Editing a nanobody against a putative snRNP Sm-like protein

The starting design was a nanobody whose CDR2 lay along the target's strand and loop from Ala68 to Leu71. Its framework met the helix bearing target Glu4 and Leu8, and CDR3 reached target Met38 and Asp64. All structures and outcomes here are computed predictions, untested by experiment. Numbering is sequential along each chain and follows no antibody scheme.

Target: MADEISTLMTNSKDKVVLLRLRNNKTIQGTLKDFDIHMNLTLENAEDISEENKKQLGKVLLRGDNILAISLPDEESN

Starting design: QVQLVESGGGLVQAGGSLRLSCAASGRTDSINITGWFRQAPGKERDIVAAISIEFGNTYYADSVKGRFTISRDNAKNTVYLQMNSLKPEDTAVYYCNAFYFDPDSRRWSSSWGQGTQVTVSS

The two are predicted to dock like this:
Amino acid sequence: MADEISTLMTNSKDKVVLLRLRNNKTIQGTLKDFDIHMNLTLENAEDISEENKKQLGKVLLRGDNILAISLPDEESN
Amino acid sequence: QVQLVESGGGLVQAGGSLRLSCAASGRTDSINITGWFRQAPGKERDIVAAISIEFGNTYYADSVKGRFTISRDNAKNTVYLQMNSLKPEDTAVYYCNAFYFDPDSRRWSSSWGQGTQVTVSS
């Protein structure tokens, strides 16, 4: 079961990802670690929900608070 | 609670093209990422390409970059894999996978299709 998420998350490790959370916030940060439950550790994280970005530093996000995650942007066609 | 049906596989000569389709039904609004994986006999199942439904960005394995394109038709809940410049080493069973958060179990989960065979002859 976890092989597909492990592959995708491994390929995103040390890259910037976007996340949409259940509280309608959008978080951008560098993915440093993950587990099979989608608990994520981000560094240099920012809340970019509003025009004035809010620095969050290092954050741990629980998998059940994540509504959506981006893929790293390597090829777009 | 998400069902996937692949189609479009077949036999094609090297240099040819195929388009695979992955039609989703059920709780399609919960799908986060849809991807294509492939498994040749005696090998591990490897990721080929993926698309994020919310953000629209894509991922491609190095072996298919520039030859394969993943896309989505939101109206049909269908994700496509356009495979161009096919090589014998692309021969495999291709599986569609949907990655989603299941609110009933409060866990991230995935669903697999049954697979579609692609055979590329030299």

1. Asn32→Leu replaced a CDR1 residue that hydrogen-bonded to the backbone of target Leu67. The predicted verdict was stabilizing for binding, and the edit was kept. Leucine packed against Leu67 instead, suggesting that nonpolar contact was worth more here than the hydrogen bond.

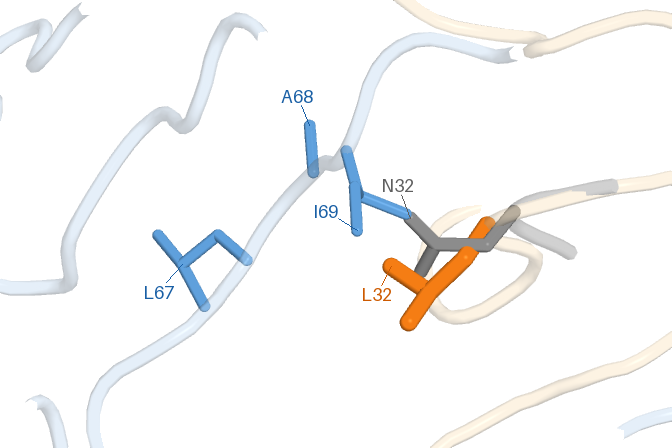
Asn32→Leu beside target Leu67, Ala68 and Ile69, with the old side chain gray, the new one orange and target residues blue. Here and below, any dashes link polar atoms that lie close in one sampled model; the text goes by what most predictions agree on, which may be fewer bonds.

2. Ser110→Phe enlarged a CDR3 residue that had no steady target contact. As a result, much predicted affinity was lost. No reliable pose emerged, and the earlier contacts offered no explanation.

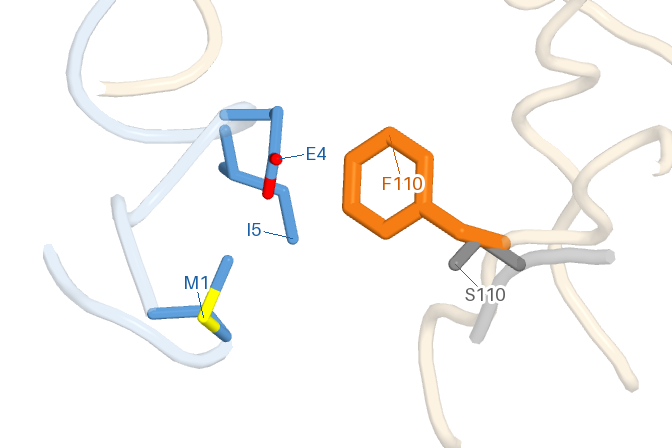
Ser110→Phe near target Met1, Glu4 and Ile5.

3. Tyr59→Phe removed the hydroxyl from a CDR2 ring then resting on target Leu8. With the best design so far as the baseline, predicted affinity held level, and tyrosine stayed. Phenylalanine touched target Asn11 instead, so the hydroxyl seemed dispensable.

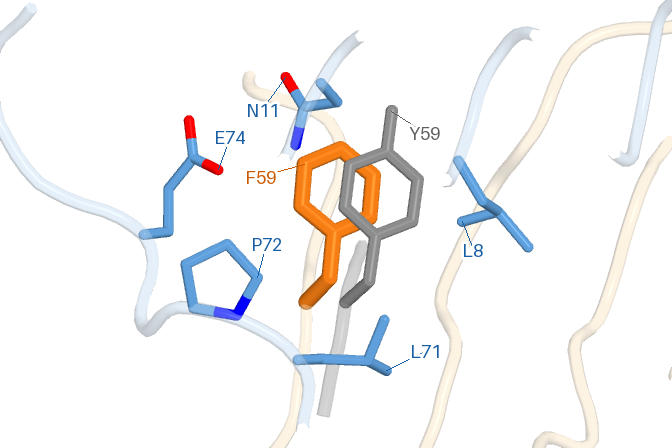
Tyr59→Phe near target Leu8, Asn11 and Leu71.

4. Arg106→Met neutralized a CDR3 residue that formed a salt bridge with target Asp64, lay near target Arg62 and hydrogen-bonded through its backbone to target His37. This candidate was predicted to bind about as strongly as the best design so far and was not adopted. Methionine packed on Asp64, and relief from like-charge repulsion may have offset the lost bridge.

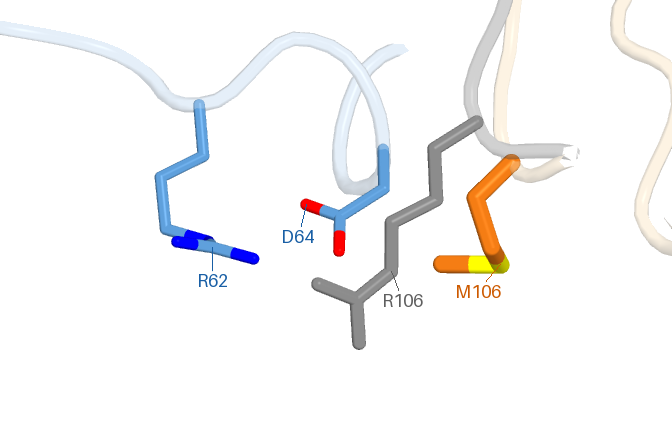
Arg106→Met beside target Arg62 and Asp64.

5. Tyr59→Arg put a charge in place of the ring touching target Leu8. The calculations indicated that it was neutral toward complex formation, and it was left behind. Arginine packed on target Leu71 but approached the positive target Lys15, effects that may have cancelled.

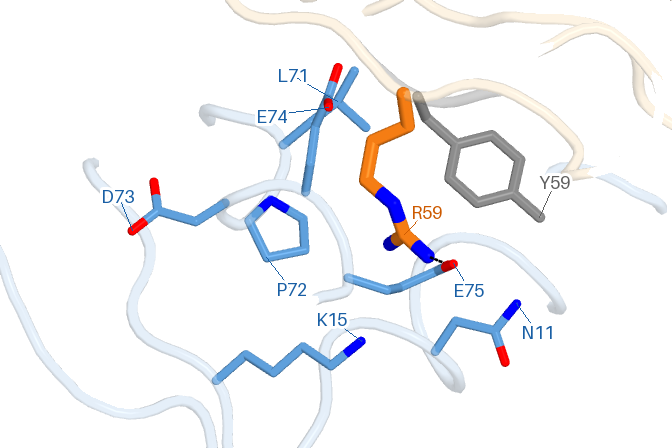
Tyr59→Arg near target Lys15, Leu71 and Glu74.

6. Ser52→Lys lengthened a CDR2 residue that hydrogen-bonded to the backbone of target Ile69 and touched target Leu71. The result for predicted binding was a large loss relative to the best design so far. The complex could not be modelled with confidence, probably because a long, charged chain did not fit where serine tucked against the strand.

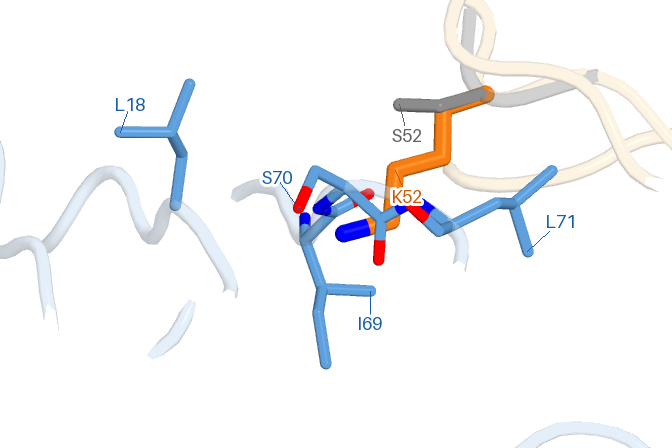
Ser52→Lys, overlaid on the earlier pose, near target Ile69, Ser70 and Leu71.

7. Phe55→Asn replaced the CDR2 ring covering target Leu18, Leu19, Ala68, Ile69 and Ser70. The predicted verdict was strongly destabilizing for binding. The pose became uncertain, likely because a small polar amide could not cover this largely nonpolar patch.

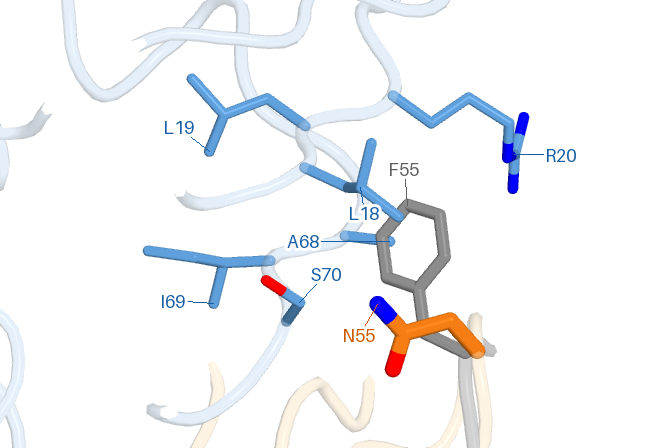
Phe55→Asn, overlaid on the earlier pose, near target Leu18, Leu19, Ala68 and Ile69.

8. Ala50→Thr/Asn57→Thr changed two CDR2 residues. Ala50 grazed target Leu8 and Leu71, while Asn57 packed on target Ser70 and Leu71 and hydrogen-bonded to the latter's backbone. With these edits, predicted affinity fell sharply. No dependable pose remained. Crowding at position 50 was one possibility, but neither edit was tested alone.

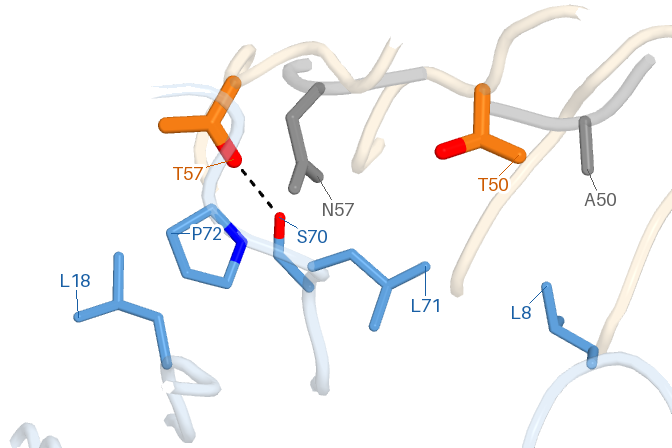
Ala50→Thr/Asn57→Thr near target Leu8, Ser70 and Leu71.

9. Asn57→Ser shortened that same neighbor of target Ser70 and Leu71. Against the best design so far, it raised predicted affinity greatly and was carried forward. Serine kept the hydrogen bond and packing with Leu71, while binder Ile33 gained contact with target Leu8 and binder Ser110 bonded to target Glu4. The shorter side chain may have let the nanobody seat better.

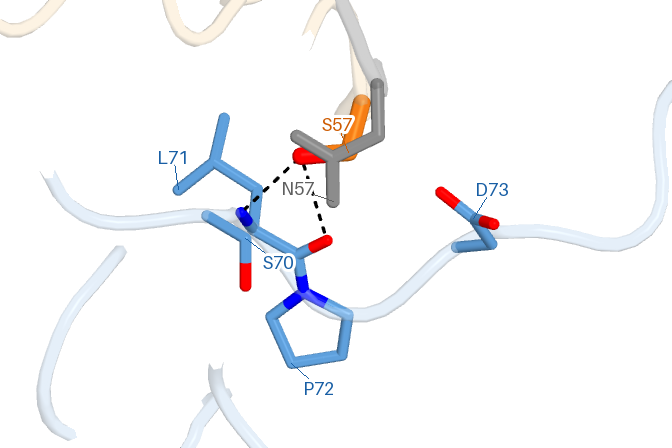
Asn57→Ser beside target Ser70, Leu71 and Pro72.

10. Phe55→Ala/Ser110→Arg removed the ring over the target's Leu18 patch and the serine now bonded to target Glu4. The candidate was predicted to bind far less strongly than the best design so far. It had no trustworthy pose. Losing the ring was a plausible cause, though each position had already proved sensitive alone.

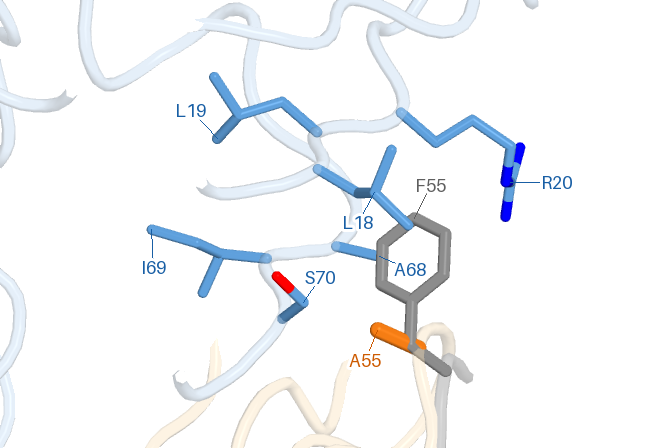
Phe55→Ala, overlaid on the earlier pose, near target Leu18, Leu19, Ala68 and Ile69.

11. Ser57→Thr/Phe101→Trp enlarged the serine bonded to target Leu71 and the CDR3 ring resting on target Asp64. The calculations indicated that the pair favored complex formation, and both were kept. Each new residue retained its predecessor's contacts. Binder Leu32 gained packing on target Ala68 and Ile69, and binder Trp108 regained a hydrogen bond to the backbone of target Gly63, although the Arg106 salt bridge to target Asp64 disappeared. A snugger overall fit seemed likely, but neither edit could be credited alone.

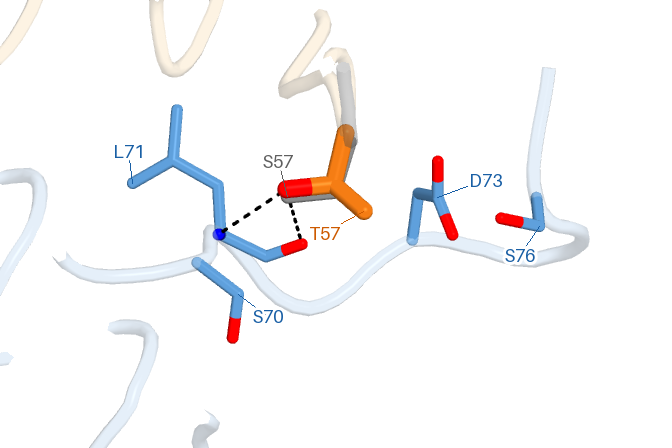
Ser57→Thr beside target Ser70, Leu71 and Asp73.

12. Tyr59→Arg was tried again, with the tyrosine now packing on target Leu8 and Asn11. The result for predicted binding was a large loss. Arginine formed a salt bridge with target Glu74 but remained near target Lys15. The pose shifted, and binder Ile33 and Ala50 left target Leu8. The new bridge apparently could not repay that packing, and an edit tolerated earlier became costly in this background.

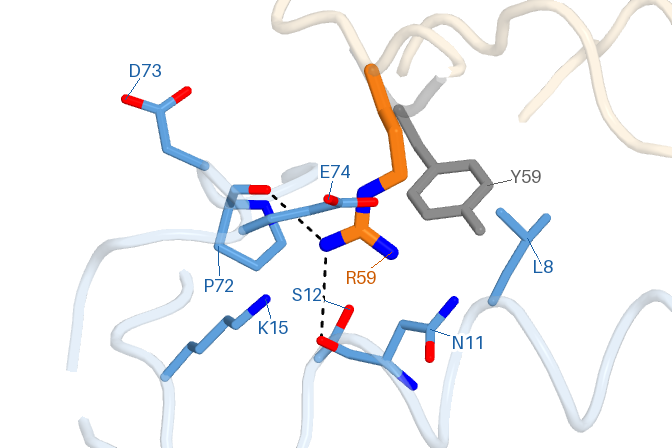
Tyr59→Arg near target Leu8, Lys15 and Glu74.

13. Glu54→Met/Thr57→Leu replaced CDR2's salt bridge to target Arg20 and its hydrogen bond to target Leu71 with nonpolar side chains. The predicted verdict was strongly destabilizing for binding. No convincing pose was found, and either the missing polar interactions or leucine's bulk could have been responsible.

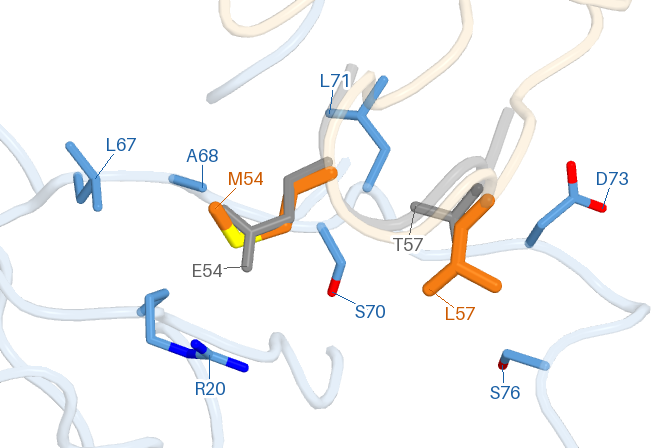
Glu54→Met/Thr57→Leu near target Arg20, Ala68 and Leu71.

14. Tyr59→Arg/Ser110→Thr changed the ring on target Leu8 and Asn11 and a serine again without steady contact. As a result, much predicted affinity was lost. Threonine touched target Ile5, while arginine again paired with target Glu74 near Lys15, and binder Ile33 lost target Leu8. Since arginine alone had fared similarly in this background, it was the likelier cause.

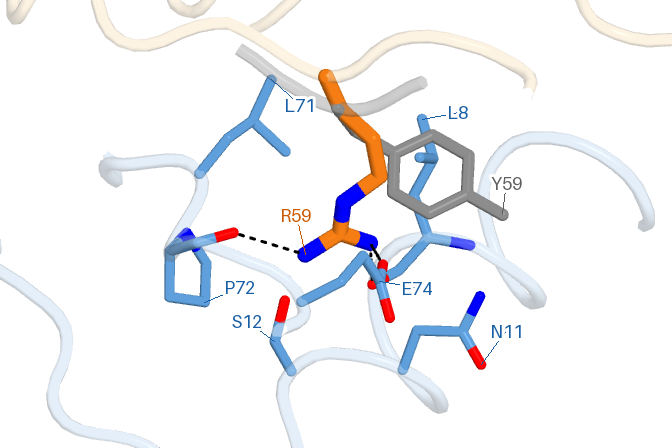
Tyr59→Arg near target Leu8, Asn11 and Glu74.

15. Leu32→Met/Phe99→Val altered the leucine on target Ala68 and Ile69 and the CDR3 ring on target Ile5 and Met38. Relative to the best design so far, the pair lowered predicted affinity greatly. The binder's placement became uncertain. Valine may have left a gap, but methionine's share could not be separated.

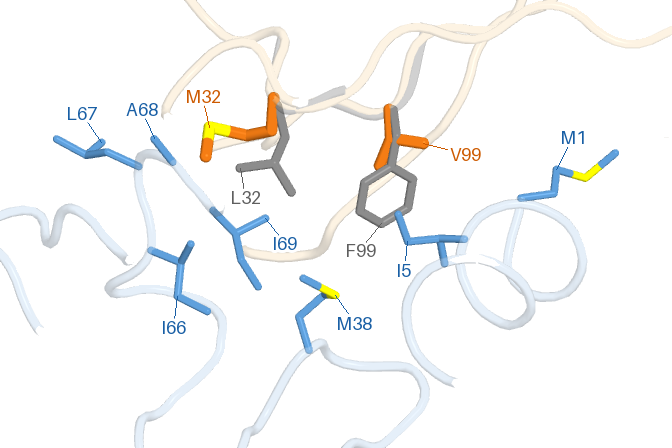
Leu32→Met/Phe99→Val, overlaid on the earlier pose, near target Ile5, Met38, Ala68 and Ile69.

16. Phe99→Ile/Trp108→Arg replaced two CDR3 rings that shared target Met38. Phe99 also touched target Ile5, while Trp108 packed on target Ile66 and bonded to the backbone of Gly63. The candidate was predicted to bind less strongly than the best design so far. Isoleucine met target Glu4 and Ile5, and arginine packed on target Ile5 and Met38 and bonded to the Gly63 and Ile66 backbones. Binder Leu32 left target Ala68 and Ile69, and the added hydrogen bonding apparently did not make up for the altered packing.

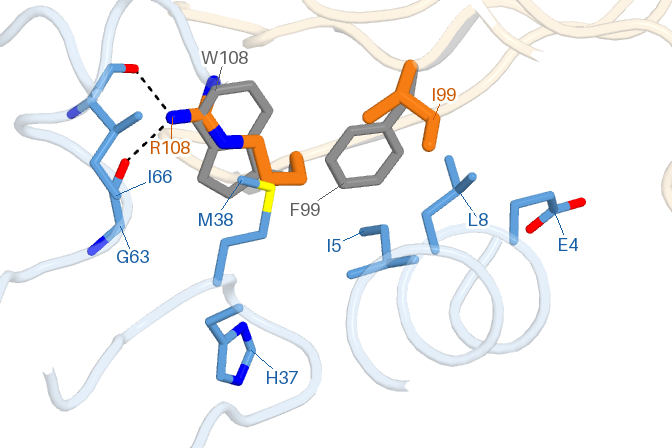
Phe99→Ile/Trp108→Arg near target Ile5, Met38, Gly63 and Ile66.

The best design overall was candidate 11, carrying Asn32→Leu/Asn57→Thr/Phe101→Trp. Its interface was modelled with confidence, and its predicted binding was far better than that of the starting design.

Final design: QVQLVESGGGLVQAGGSLRLSCAASGRTDSILITGWFRQAPGKERDIVAAISIEFGTTYYADSVKGRFTISRDNAKNTVYLQMNSLKPEDTAVYYCNAFYWDPDSRRWSSSWGQGTQVTVSS

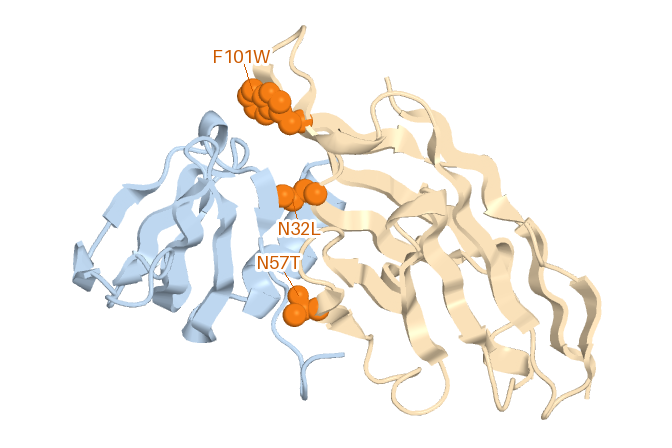
The final complex, with the target pale blue, the binder pale orange and side chains differing from the start as orange spheres.

For this target, the predictions favored nonpolar cover of its strands, with Phe55 over target Leu18 and its neighbors and leucine at binder position 32 against target Ala68 and Ile69. They favored small hydroxyl side chains bonding to the target backbone: serine at 52, and serine or threonine at 57. Glu54 paired with target Arg20, and aromatic residues at 99, 101 and 108 covered target Ile5, Met38 and Asp64, though these were only tested in paired edits. A ring at 59 was the safer choice, alongside Ile33 and Ala50 on target Leu8. The changes to avoid were shrinking Phe55, putting bulk at 52 or 110, and trading packing on target Leu8 for a new salt bridge.